Side-chain replacements in a minibinder against a Roseovarius DNA gyrase inhibitor

The binder covers a surface of the Roseovarius DNA gyrase inhibitor made up of one face of a helix, a nearby tryptophan, a short stretch of strand and a loop carrying a glutamate. All structures and outcomes described here are computed predictions, not experimental measurements.

Target sequence: MSGEIKHVPHLRLAALDHQGPYPEIGRVFGELSTIFSARNQWPHASGLAAVYYDNPSQTPESELKSAAGIIVDATFDMPRDLREITLGGTRCAVWTLKGPYSGLPAAWNALYCDYLPSTGETPAELPPFEVYLNTPGEVPDEELITEICVPLG

Starting binder, 90 residues: RLFKIKSPEDAREVARRLREILDEMDPDSLNAERLRGFISALENLDGKGLRRNVRLIFMGMRFFVEYLPEDERPRFRDRILFILDDFASR

Folding the sequences together gives this model.
Amino acid sequence: MSGEIKHVPHLRLAALDHQGPYPEIGRVFGELSTIFSARNQWPHASGLAAVYYDNPSQTPESELKSAAGIIVDATFDMPRDLREITLGGTRCAVWTLKGPYSGLPAAWNALYCDYLPSTGETPAELPPFEVYLNTPGEVPDEELITEICVPLG
Amino acid sequence: RLFKIKSPEDAREVARRLREILDEMDPDSLNAERLRGFISALENLDGKGLRRNVRLIFMGMRFFVEYLPEDERPRFRDRILFILDDFASR
Repeated sequence: MSGEIKHVPHLRLAALDHQGPYPEIGRVFGELSTIFSARNQWPHASGLAAVYYDNPSQTPESELKSAAGIIVDATFDMPRDLREITLGGTRCAVWTLKGPYSGLPAAWNALYCDYLPSTGETPAELPPFEVYLNTPGEVPDEELITEICVPLG
Repeated sequence: RLFKIKSPEDAREVARRLREILDEMDPDSLNAERLRGFISALENLDGKGLRRNVRLIFMGMRFFVEYLPEDERPRFRDRILFILDDFASR
């Protein structure tokens, strides 16, 4: 598990908003997945990402705002009931977690408290996000890989 | 990554096994309709991007079964996951 600064490619999300505890965002990914299946939209999809708008230490848990998204290609015709979110296309501080999602809070802490201060870089006024590089059921939880991304100014 | 799914026929075999579970559900229930959607998505795959699409459909189904209501989840969750795990390999 380590940090790096790299250009994260432009990511286009078809998304639904989530309000509430961040660990409960899986319900929204489930909802998105039923929509994509019912509409036969998976051929446009390339991955999953989550966007986090609020700091949990400063916002009541019931008011935390985030979004769950499916990464889609440029030809995807964004329906009115999904929100288009654009991520990446810029330098990001990226911390890679290999392991269960239960390790994400510690990974975020390492990125903000250890890695970013060591780099001298300043976060941009853009939301941080997670990109899921593989999936449960494809690999055991100890082999899950999640990129945690903070856009830089 | 390493899936047992190598062709559209493999995805259709997953769909076939899921239909056996679907047949036990109330056909008018919302979650039967949703499972039917996942099954149809698997049946419609044509080989381009097959492994990526199956991977994403499986992940979507894993989210779906975790949020089934209390009267359905004990009946169907583990059976659906068993089918998915049988085709997911290392």

Binder helix 2 lies against the target helix around T34 and S37. Helix 3 supplies most of the remaining contacts, reaching target G26 to F29, W42, the strand from S46 to L48, and the loop from T135 to E138. Each round modifies the incumbent, the best design so far.

Round 1 combines F38Y, L56M and F63Y. Binder F38 rests on target S33, T34 and S37, L56 on W42 and A45 to G47, and F63 on G26 and F29. Binding is expected to decrease relative to the starting design. Y38 gains hydrogen bonds to target S33 and T34, M56 shifts toward L48, and Y63 adds G30. The new bonds may not repay the cost of burying hydroxyl groups, although no replacement is isolated.

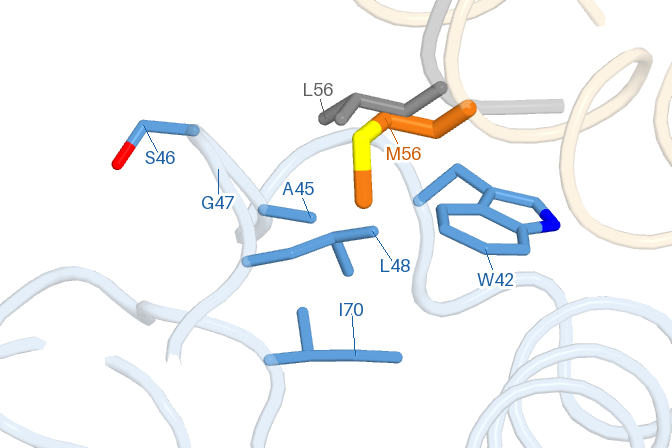
L56M beside target W42 and A45 to L48, with the old side chain gray, the new one orange and target residues blue. Dashes in these pictures mark polar contacts in a single prediction; a bond that most other predictions lack is treated as absent in the text.

Round 2 pairs R1K, at a position without lasting target contact, with A41R, where alanine touches target S37. The predicted interaction is severely undermined. No reliable binding geometry emerges, possibly because arginine is too large for the space beside the target helix.

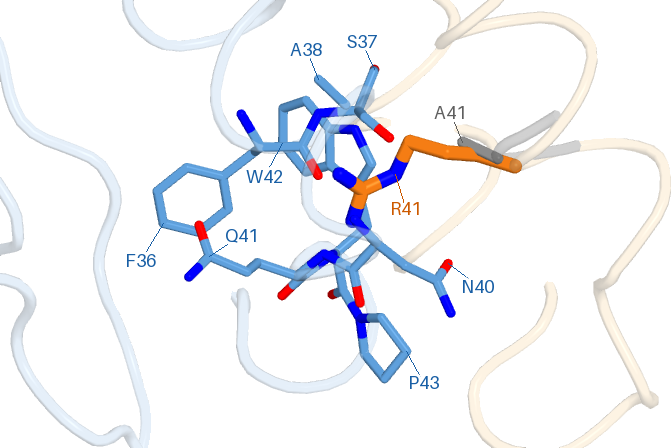
A41R laid onto the earlier design's pose, near target S37, N40 and W42.

Round 3 introduces R52I and R62Y. Binder R52 hydrogen-bonds to the backbone of target A45 and touches S46, while R62 lies against P136 and G137. Predicted affinity is far lower than the incumbent's, and the binder cannot be placed with confidence. Either arginine may contribute through its reach or positive charge.

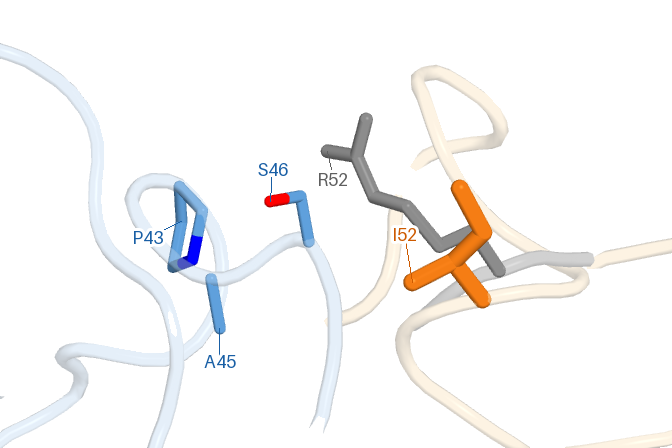
R52I beside target P43, A45 and S46.

Round 4 makes I57M, R62Y and F63Q in helix 3. The original residues touch target W42, P136 and G137, and G26 and F29, respectively. Modelled binding is greatly impaired, with no dependable arrangement of the complex. Polar glutamine may be a poor partner for target F29, but the other replacements could also be responsible.

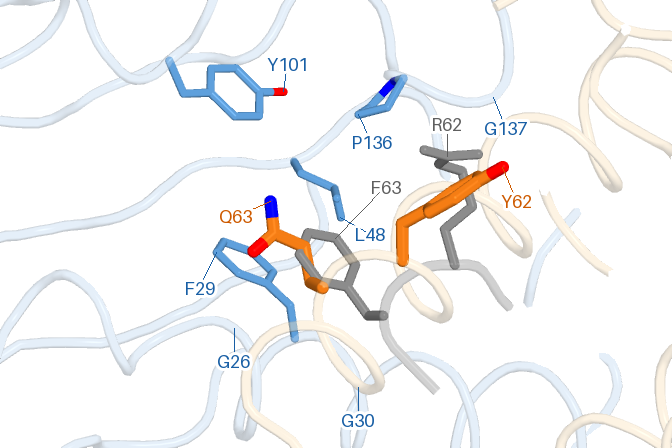
F63Q and R62Y with target G26, F29, P136 and G137.

Round 5 makes the single replacement R34K, where arginine lies against target T34. With lysine included, the binder is predicted to outbind the incumbent, and R34K is carried forward. Lysine keeps both the positive charge and the contact with T34, so the contacts seen in this round do not explain the gain.

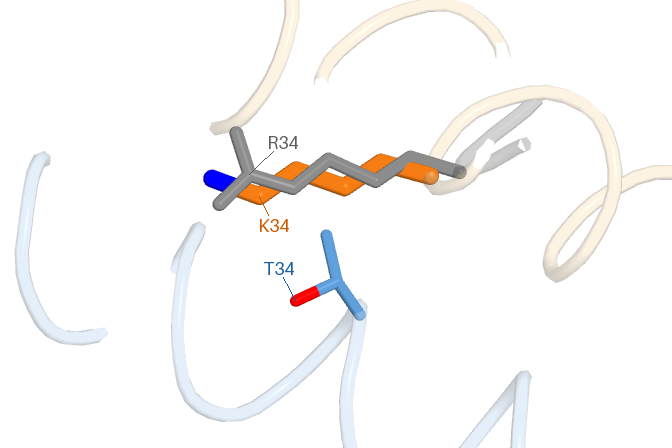
R34K beside target T34.

Round 6 combines L2R, in a loop with no persistent target contact, and N53Q, where asparagine touches target W42. Binding is likely to be better, and both replacements join the incumbent. Q53 reaches target P43 as well as W42, R2 remains unengaged, and binder N44 loses its packing against target N40. Glutamine's extra methylene plausibly improves the fit, though a contribution from R2 cannot be excluded.

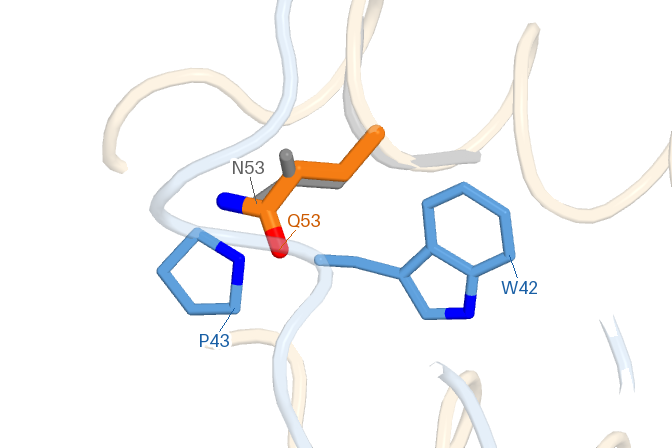
N53Q beside target W42 and P43.

Round 7 introduces V14A in helix 1, L45A in a loop and D86E in helix 4, none at a position in steady contact with the target. Binding is expected to increase, and all three are retained. The new residues also stay off the target, so any benefit is presumably indirect, perhaps through the way the binder's helices settle together.

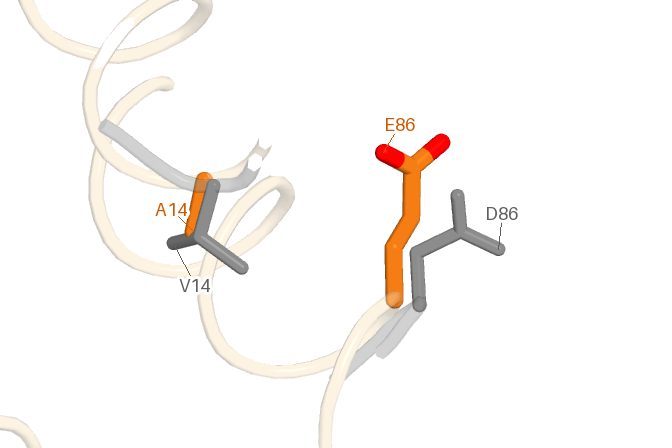
V14A and D86E, with no target residue close enough to be drawn.

Round 8 pairs I57M, at a contact with target W42, and A88V, at a contact with target G137. The computed interaction is essentially undisturbed, and the incumbent stays. M57 still meets W42, while V88 touches target E138 instead of G137. Both nonpolar exchanges appear tolerated, unless their effects cancel.

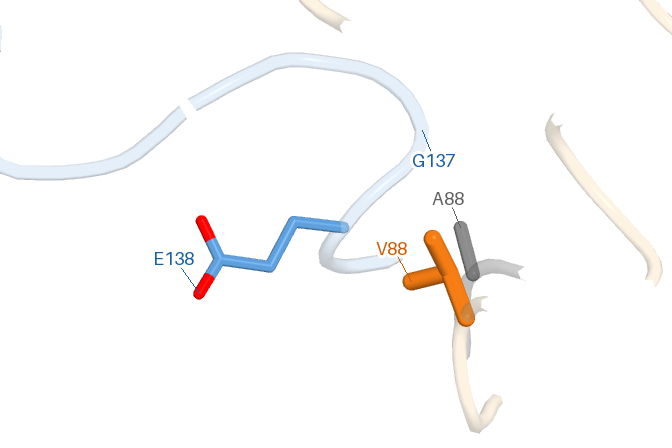
A88V beside target G137 and E138.

Round 9 makes A41T and G60T. Binder A41 sits against target S37, and G60 only grazes G30 and S33. Predicted affinity falls far below the incumbent's, and no credible pose is found. Branched threonine may crowd one or both sites, as a sparse contact at glycine need not mean that there is room to spare.

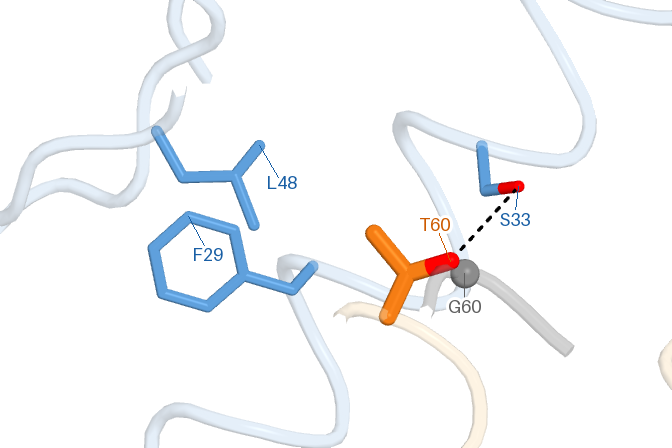
G60T near target F29, S33 and L48.

Round 10 combines R55T and S89N. Binder R55 forms a salt bridge with target E138, and S89 brushes G137 and E138. Modelled binding is about unchanged, and neither replacement is kept. T55 loses the bridge but lies against target T135 and E138, while N89 remains peripheral. The charge pair may be worth little, as is common near solvent, or the new packing may compensate.

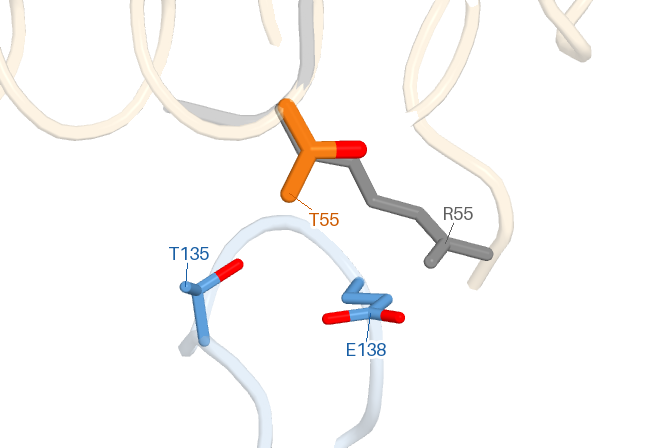
R55T beside target T135 and E138.

Round 11 introduces G37S, R52M and F63L. Binder G37 lightly touches target S37, R52 engages the A45 backbone and S46, and F63 covers G26 and F29. This variant is predicted to underperform the incumbent by a wide margin, and its placement is uncertain. Methionine lacks arginine's charge and leucine lacks phenylalanine's flat ring. Either loss could matter, as could the added bulk of serine.

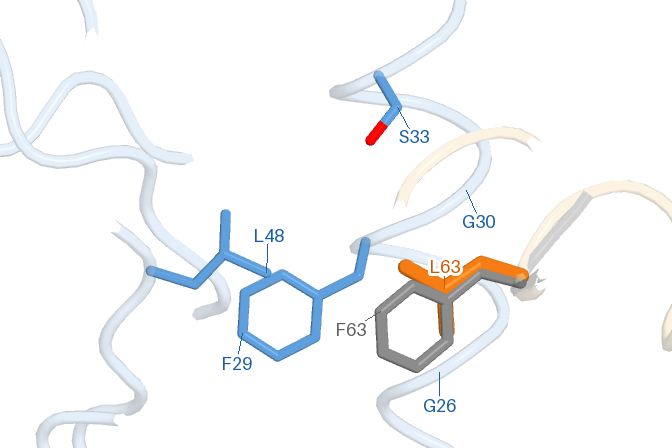
F63L laid onto the earlier design's pose, near target G26, F29 and G30.

Round 12 pairs K34Y with F64D. In the incumbent, K34 touches target T34 and now also forms a salt bridge with E31, while F64 skims G30 and T34. Binding is likely to be much poorer. Y34 keeps the T34 contact without the bridge, and D64 remains marginal. Removing a positive charge and adding a negative one near target E31 may be unfavorable, and losing F64 could also disturb the binder's own packing.

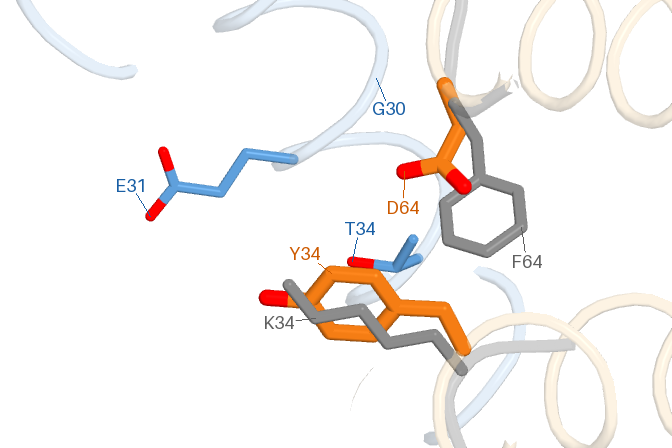
K34Y and F64D with target G30, E31 and T34.

Round 13 makes Y67H, where tyrosine rests on target G26 and R27. Binding is expected to stay level with the incumbent, which remains in place. Histidine keeps both contacts, suggesting that a smaller ring suffices here.

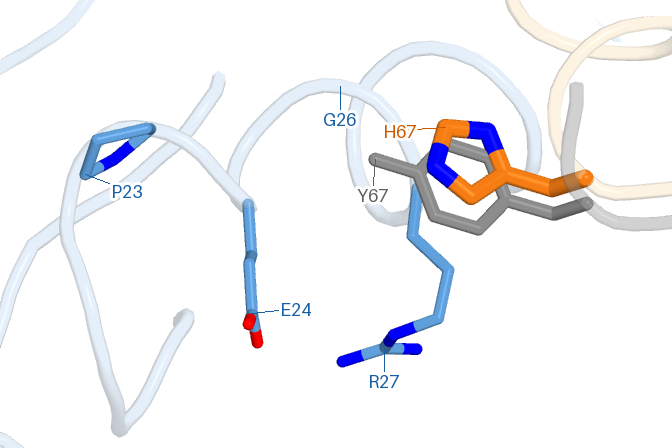
Y67H near target E24, G26 and R27.

Round 14 makes Y67W, replacing the same tyrosine over target G26 and R27. The predicted interaction is little affected, and tyrosine is retained. Tryptophan additionally reaches target E24, but ring size seems to matter little at this position.

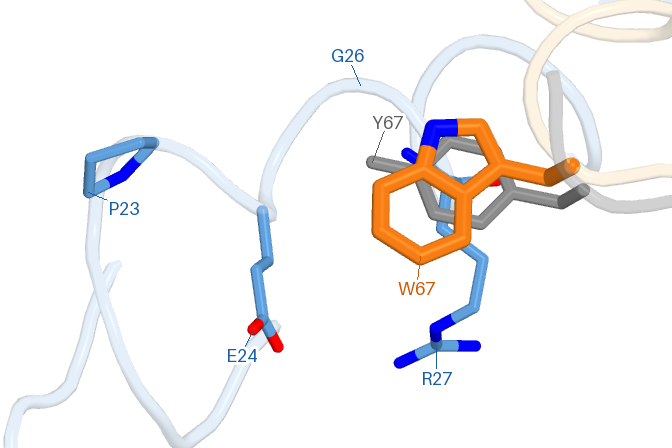
Y67W near target E24, G26 and R27.

Round 15 combines R2Y, R52H and I57V. Binder R2 has no stable target contact, R52 meets the A45 backbone and S46, and I57 touches W42. Predicted affinity is far lower than the incumbent's. Yet H52 hydrogen-bonds to the backbone of both A45 and S46, V57 still touches W42, and Y2 grazes target E138. The contacts do not explain the loss, though it fits the idea that R52 offers more than a hydrogen bond.

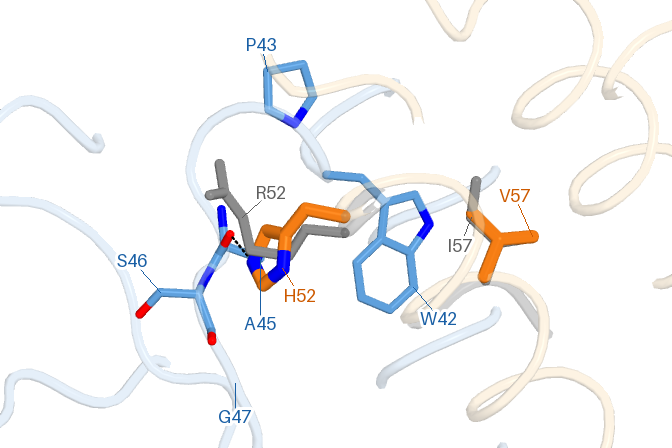
R52H and I57V with target W42, A45 and S46.

Round 16 makes F38D alone, replacing the ring that lies across target S33, T34 and S37. Modelled binding is severely impaired. D38 hydrogen-bonds to S37 and binder R52 gains a bond to the backbone of target P43, but the ring's packing is gone. Although these target residues are polar, their helix face appears better served by a broad nonpolar side chain than by a small charged one that is costly to strip of water.

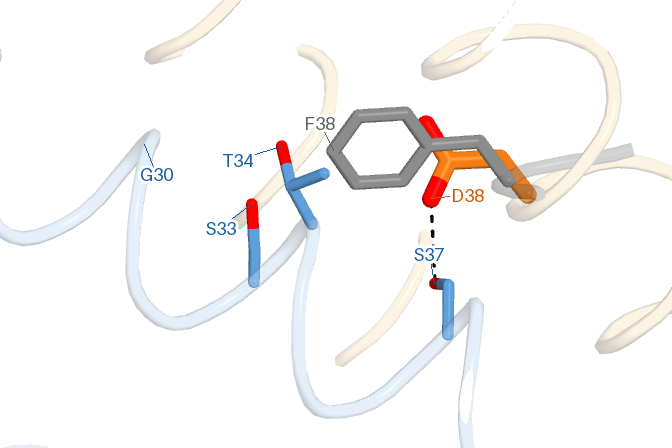
F38D beside target S33, T34 and S37.

The best design overall is the incumbent from round 7, carrying L2R, V14A, R34K, L45A, N53Q and D86E. It is predicted to bind far better than the starting design, with a confidently modelled interface that includes a hydrogen bond from binder N44 to target N40.

Final binder: RRFKIKSPEDAREAARRLREILDEMDPDSLNAEKLRGFISALENADGKGLRRQVRLIFMGMRFFVEYLPEDERPRFRDRILFILDEFASR

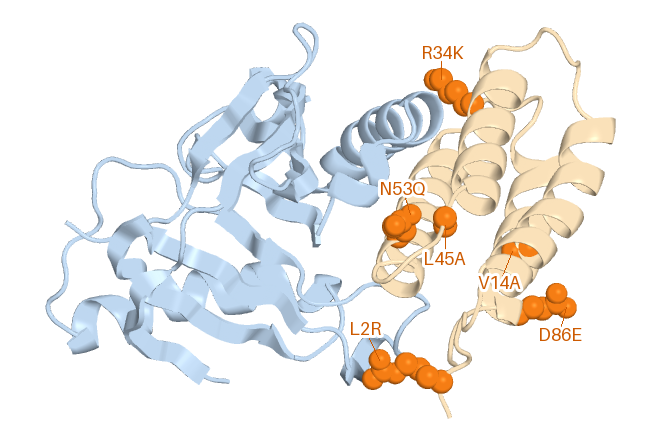
The final complex, with the target pale blue, the binder pale orange and side chains that differ from the start as orange spheres.

Against the target helix, the predictions favor phenylalanine at binder position 38 and lysine at 34, near target E31 and T34. Both preferences rest on single replacements. Combined replacements point, less certainly, to arginine at 52 beside target A45 and S46, glutamine at 53 over W42 and P43, and phenylalanine at 63 against G26 and F29. Nonpolar binder residues L56, I57 and M59 complete the cover of target W42 and the strand. Position 67 accepts several aromatic rings, and the salt bridge from position 55 appears replaceable.

The predictions disfavor aspartate at binder position 38. They also disfavor variants that enlarge the small residues at 37, 41 and 60, replace R52 or F63, or put an acid at 64, although these changes appear only alongside others. On this surface, preserving close nonpolar packing fares better than trading it for additional hydrogen bonds.